The starting design is a helical minibinder of 93 residues, set against a Cro/CI family transcriptional regulator from Laribacter hongkongensis.

Target sequence: MDKAYLLATFGGVTKTARALDIRPASVSGWGSVIPDSALGRLCRMYPAIAIGWMERRGVAACHDGQPPTS

Starting design: SSEERAAVNALAAEFLPGASDEFAQAALDVIFGLFDDGDDEDEEARVRDAARRLYPISRELTIRFLRRLREHLRASGRTENARIVREILRELQ

Folding the sequences together gives this model.
Amino acid sequence: MDKAYLLATFGGVTKTARALDIRPASVSGWGSVIPDSALGRLCRMYPAIAIGWMERRGVAACHDGQPPTS
Amino acid sequence: SSEERAAVNALAAEFLPGASDEFAQAALDVIFGLFDDGDDEDEEARVRDAARRLYPISRELTIRFLRRLREHLRASGRTENARIVREILRELQ
């Protein structure tokens, strides 16, 4: 997932950090592609946004055979 | 807040399936701009700009989206932001 797209979605680094309940320094430290742990957090906290994003981008962010977890 | 997150997810579930990247980005920009507790004085101008980006993509979908957004804002007690959306709706209609 493109970091720029995620930041545009939430309105910047600080707002993204608040939305995902992580430190702004973590967001600032990401490269141009967000880490898998951040994508997982997005899927848990904002599932409708994550699903819509994956459909539009055609990204297989959830791997085939992903086990069900609580 | 969990209530705010629930409203955001409800709007996203209704309007983001099948949406273009352009529509989805602008719609989410409006959503997070109006549910954030920020006091940015430019926030109304940003919301209007995002609505103007939505409108040429789909006039009907934009009006429906803004009406639903206003309902969620009113239910969340965000009456000033709901008024901003009403004014935008009036301008677009």

The binder lies against the target mainly through its first two helices. From helix 1, R5, V8, N9 and A12 cover the target's stretch from M45 to A48. From helix 2, Q25, L28 and F32 rest on target Y5, T9, F10, Y46 and I49. Binder D21 forms salt bridges with target R56 and R57, and binder D36 with target K15.

Every structure and binding effect described here is a computed prediction, not a measurement. Each mutant is made from the best design so far, called the template, and compared with it.

## Mutant 1: N9H, D36A, E43R

Taken together, N9H, D36A and E43R appear to disfavor binding in the model. No reliable pose emerges, so explanations rest on the template. There, binder N9 hydrogen-bonds to the backbone of target M45, a fit that histidine may not reproduce. D36A removes a salt bridge to target K15, and E43R puts a positive charge near that lysine.

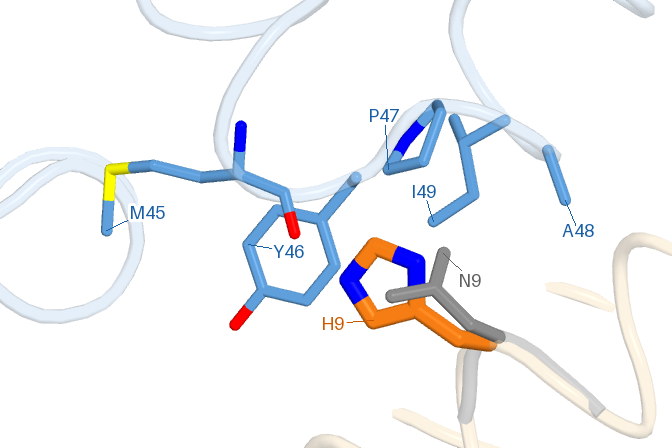
N9H overlaid on the template's pose near target M45, Y46 and P47, with the old side chain gray, the new one orange and target residues blue. The close-ups each come from a single predicted structure, whose polar contacts are dashed; the text counts only contacts that most of the models share.

## Mutant 2: E3A, D29Y

With E3A and D29Y, the binder is predicted to grip the target worse. Its placement becomes uncertain. Binder E3 has no lasting target contact to lose, while D29 grazes target T9, where a tyrosine ring may be too bulky. The starting design remains the template.

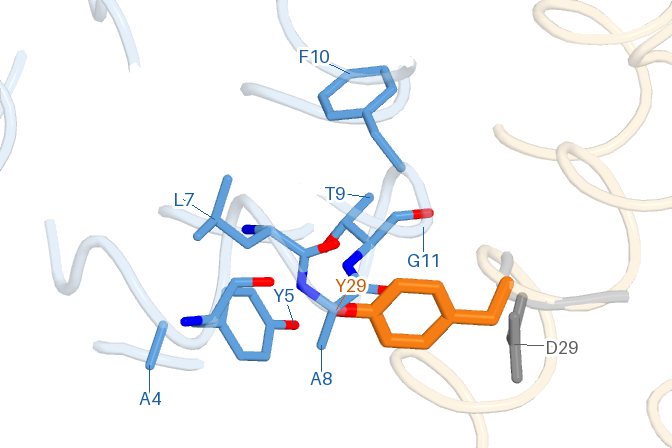
D29Y overlaid on the template's pose beside target A8, T9 and F10.

## Mutant 3: L28G, S76Q

The model estimates that L28G and S76Q leave binding about the same. Glycine gives up the leucine's packing on target T9 and I49, only brushing T9, and binder position 76 stays off the interface. A new backbone hydrogen bond between binder D29 and target T9 may compensate. Neither change is carried forward.

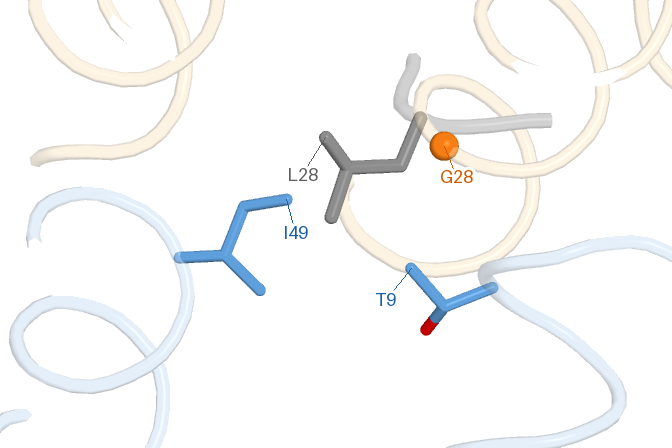
L28G with target T9 and I49.

## Mutant 4: V8L, S20I, D29F

Adding V8L, S20I and D29F is expected to make binding weaker. The complex has no dependable pose. In the template, binder V8 packs on target Y46, and S20 only skims target R56. D29F again places a ring beside target T9, so crowding is plausible, although the other changes may contribute.

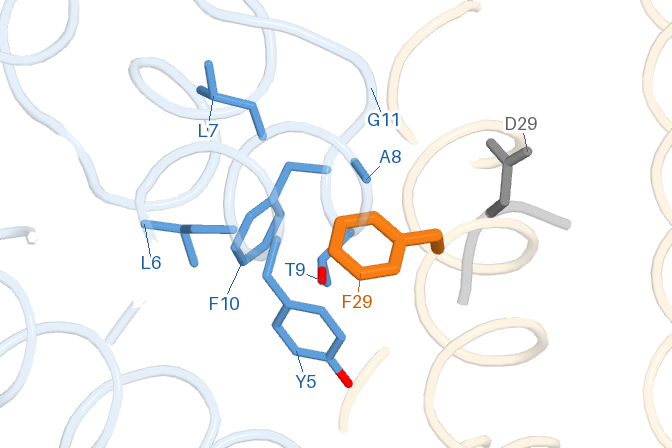
D29F overlaid on the template's pose near target A8, T9 and F10.

## Mutant 5: Q25L, E43D

When Q25L and E43D are modeled, the complex is destabilized. No clear pose results. Leucine lacks the polar amide of binder Q25, which lies on target Y5, and aspartate shortens an acid that only just reaches target K15. The template's contacts do not settle which matters.

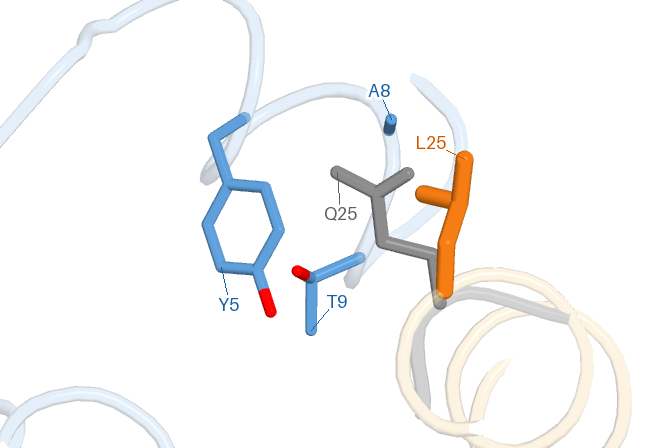
Q25L overlaid on the template's pose beside target Y5, A8 and T9.

## Mutant 6: D29Q, S58D

The predicted effect of D29Q and S58D is weaker binding. The mutant cannot be placed with confidence. Binder D29 makes only glancing contact with target T9, and S58 has no steady contact, so the interface offers little explanation.

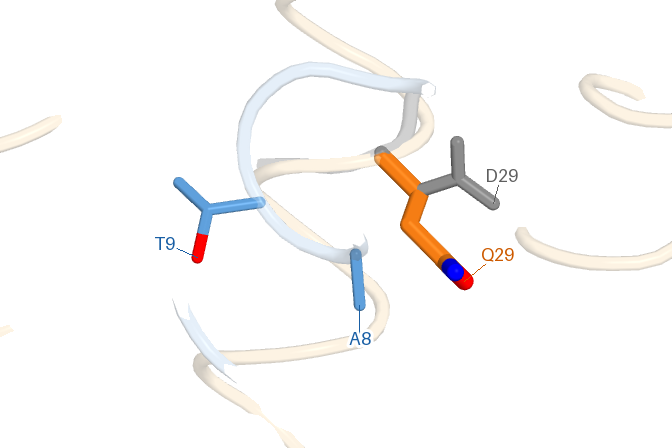
D29Q overlaid on the template's pose next to target A8 and T9.

## Mutant 7: A12E, A19Q

As a pair, A12E and A19Q are computed to disfavor binding. The pose is again unresolved. Binder A12 packs against target A48, and this nonpolar contact may have no room for a long, charged glutamate. Binder A19 hardly meets target R56. The template is still the starting design.

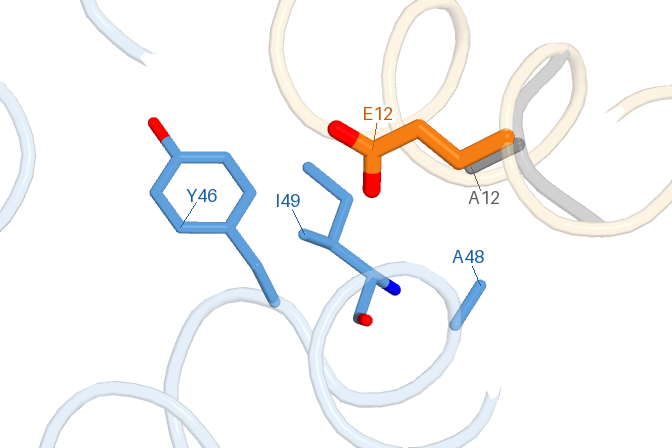
A12E overlaid on the template's pose near target Y46, A48 and I49.

## Mutant 8: D21E, D29Q

With D21E and D29Q, the binder is expected to grip the target better. Glutamate is one methylene longer than aspartate. Binder E21 keeps the salt bridge to target R56, though not to R57, and now packs on and hydrogen-bonds to target Y5. Binder Q29 packs on target T9 and hydrogen-bonds to the backbone of target A8.

These gains seem to outweigh a lost backbone hydrogen bond from binder L16 to target R56. Since D29Q also appears in mutant 6, its value may depend on the accompanying change. This mutant becomes the template.

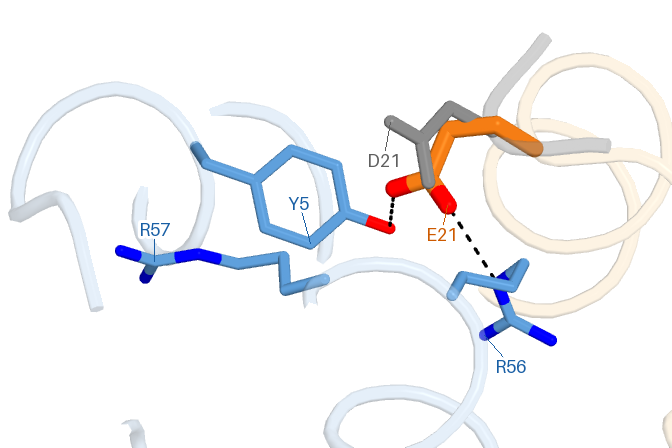
D21E with target Y5, R56 and R57.

## Mutant 9: R5Y, Q29Y

The model estimates that R5Y and Q29Y greatly diminish binding. It finds no trustworthy pose. A rigid ring replaces the flexible binder R5, which lies across target M45 and Y46, and another replaces the amide that bonds to the backbone of target A8. Aromatic residues at binder position 29 have so far always accompanied a predicted loss.

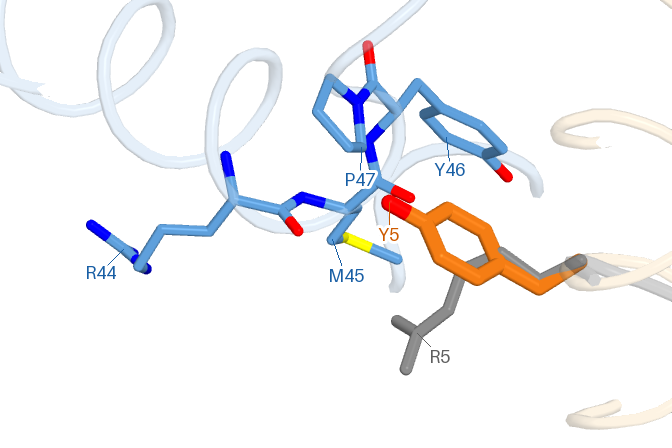
R5Y overlaid on the template's pose near target M45, Y46 and P47.

## Mutant 10: R5P, E43D, S58D

Adding R5P, E43D and S58D is expected to make binding tighter. Binder P5 keeps the packing on target Y46 but leaves M45, and proline is often well tolerated near the start of a helix. Binder D43 preserves the salt bridge that E43 makes to target K15 in this template, while D58 stays clear of the target.

Elsewhere, binder N9 gains a hydrogen bond to the backbone of target A48, binder Q25 gains one to target T9, and binder D36 pairs with target K15 again. Binder L16 loses its packing on target I49. The benefit may come from this general reseating, and no single change can be credited. All three enter the template.

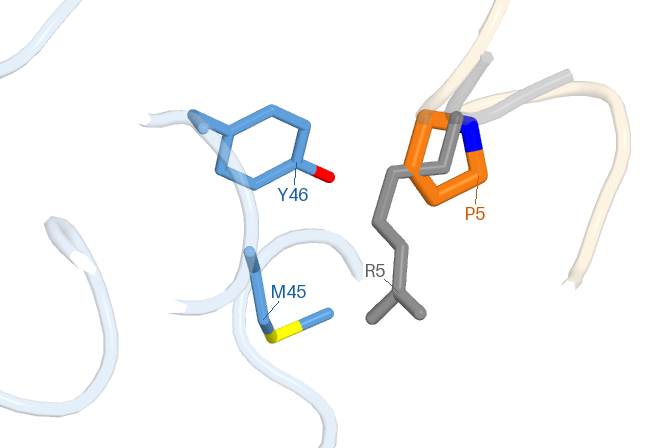
R5P with target M45 and Y46.

## Mutant 11: D43G, E80R

When D43G and E80R are modeled, the complex is strongly destabilized. Binder position 80 has no steady target contact before or after. Glycine at 43 removes a salt bridge to target K15 and may loosen helix 3. Binder E21 also loses its hold on target Y5, and binder Q25 its hydrogen bond to target T9, suggesting that the disturbance spreads.

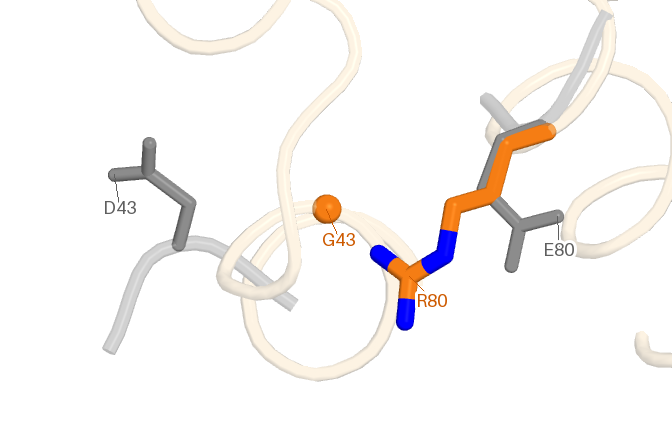
D43G and E80R, with the old binder laid onto the new pose and no target residue near enough to draw.

## Mutant 12: E3A, V8I

The predicted effect of E3A and V8I is stronger binding. Binder I8 packs on target Y46 as valine does, and its extra carbon may fill the space better. Binder A3 lightly touches target R18, A19 and Y46, where glutamate has no steady contact. The two effects cannot be separated, and both changes join the template.

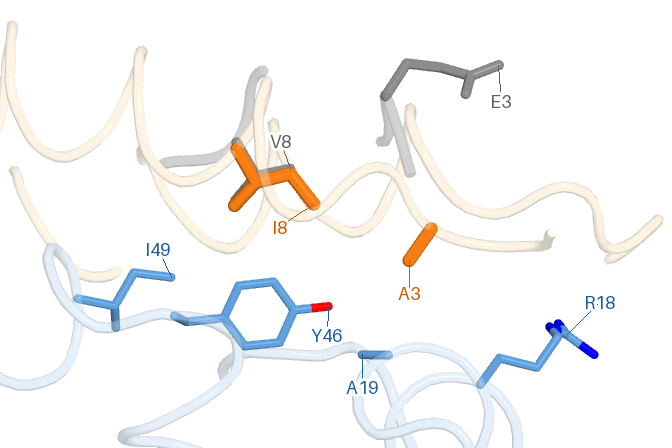
V8I and E3A with target R18, A19, Y46 and I49.

## Mutant 13: A3Q, E21A, L28I

Together, A3Q, E21A and L28I appear to disfavor binding sharply in the model. Binder Q3 and I28 keep the partners of the residues they replace. Binder A21, however, only packs on target R56, giving up the hydrogen bond to target Y5 and the salt bridges this template makes to R56 and R57. That is the likeliest cause, although binder Q25 also loses its contacts with target Y5 and T9.

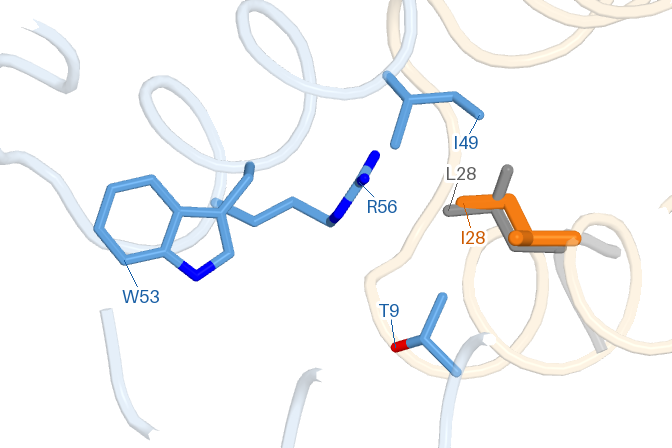
L28I with target T9, I49, W53 and R56.

## Mutant 14: A45G, D49R

With A45G and D49R, the binder is predicted to grip the target about as well as before. Both positions lie in binder helix 3 and have no lasting target contact in either form, which probably explains why even a charge reversal matters little. The template is unchanged.

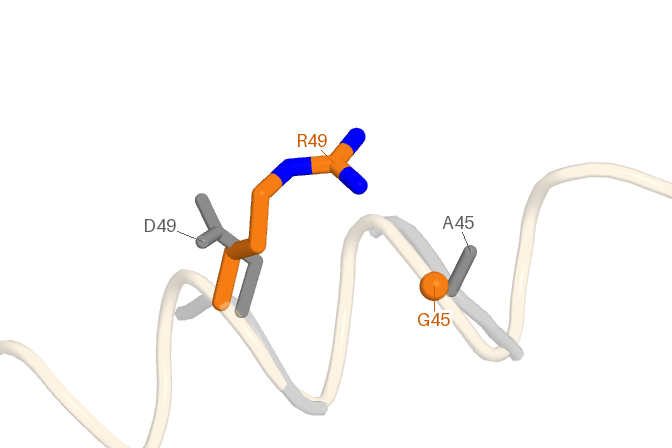
A45G and D49R, with no target residue close enough to show.

## Mutant 15: P5L, I8V, E21D

The model estimates that P5L, I8V and E21D diminish binding greatly. Binder L5 adds packing on target M45, and binder V8 still meets target Y46. The shorter binder D21 keeps the salt bridge to target R56 but loses Y5 and R57, suggesting that reach matters as well as charge. Hydrogen bonds from binder N9 to target A48 and from binder Q25 to target T9 also disappear.

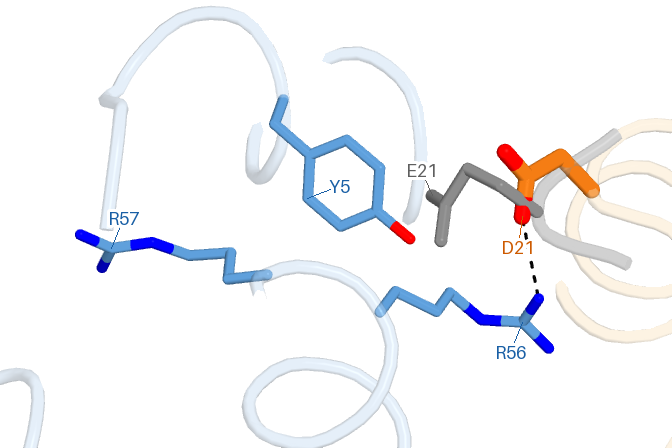
E21D with target Y5, R56 and R57.

## Mutant 16: A3Y, E21I

Adding A3Y and E21I is expected to make binding much weaker. No convincing pose remains. Isoleucine at binder position 21 can neither pair with the target's arginines nor hydrogen-bond to its Y5 through the side chain. Tyrosine at binder position 3 may also crowd target R18, A19 and Y46.

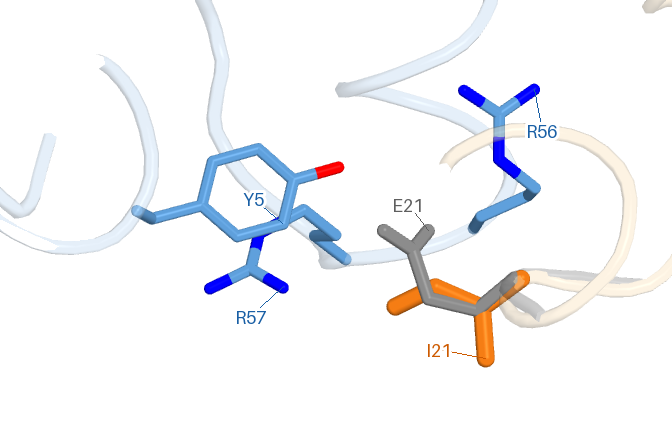
E21I overlaid on the template's pose beside target Y5, R56 and R57.

## Mutant 17: I8V, L28G

When I8V and L28G are modeled, the complex is markedly destabilized. Binder V8 stays on target Y46, but binder G28 leaves target I49 and scarcely reaches T9. The pose shifts: binder E21 loses its bonds to target Y5 and R56, and binder A24 comes off R56. Because L28G is tolerated in mutant 3, its cost may depend on the template or on trimming position 8 at the same time.

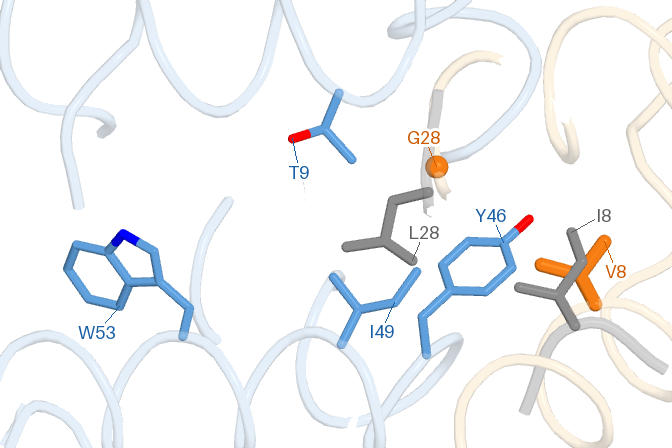
L28G and I8V with target T9, Y46, I49 and W53.

## What the target wants

The best design is mutant 12, which carries E3A, R5P, V8I, D21E, D29Q, E43D and S58D. It is predicted to bind far better than the starting design, with a confidently modeled interface.

Final sequence: SSAEPAAINALAAEFLPGASEEFAQAALQVIFGLFDDGDDEDDEARVRDAARRLYPIDRELTIRFLRRLREHLRASGRTENARIVREILRELQ

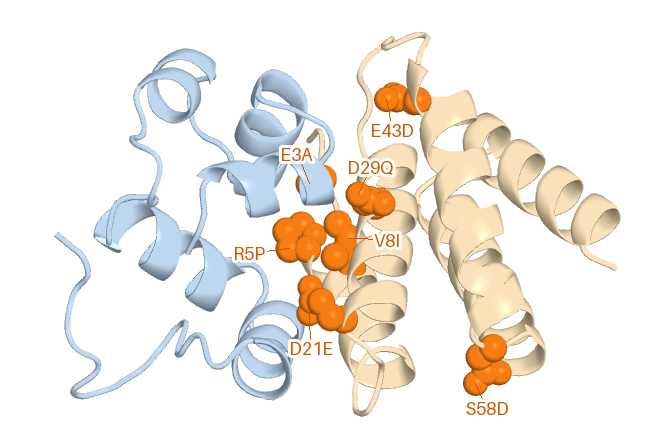
The whole final complex, with the target pale blue, the binder pale orange and side chains that differ from the start as orange spheres.

The predictions favor a nonpolar center over target F10, Y46, A48 and I49. The binder supplies it with proline at 5, isoleucine at 8, alanine at 12, leucine at 28 and phenylalanine at 32, although F32 is never varied.

Around this center, they favor amides that both pack and hydrogen-bond: binder N9 to the backbone of target M45 and A48, binder Q25 to target T9, and binder Q29 to the backbone of target A8. The target's basic patches suit acids. Glutamate at binder position 21 reaches target Y5, R56 and R57 at once, while aspartates at 36 and 43 pair with target K15, and D36 also with target R18.

The predictions argue against aromatic rings at binder position 29, a shorter or uncharged side chain at 21, loss of the acids facing target K15, and shrinking 8 and 28 together. Each lesson comes from changes made in combination, so it is a pattern to test in any new template.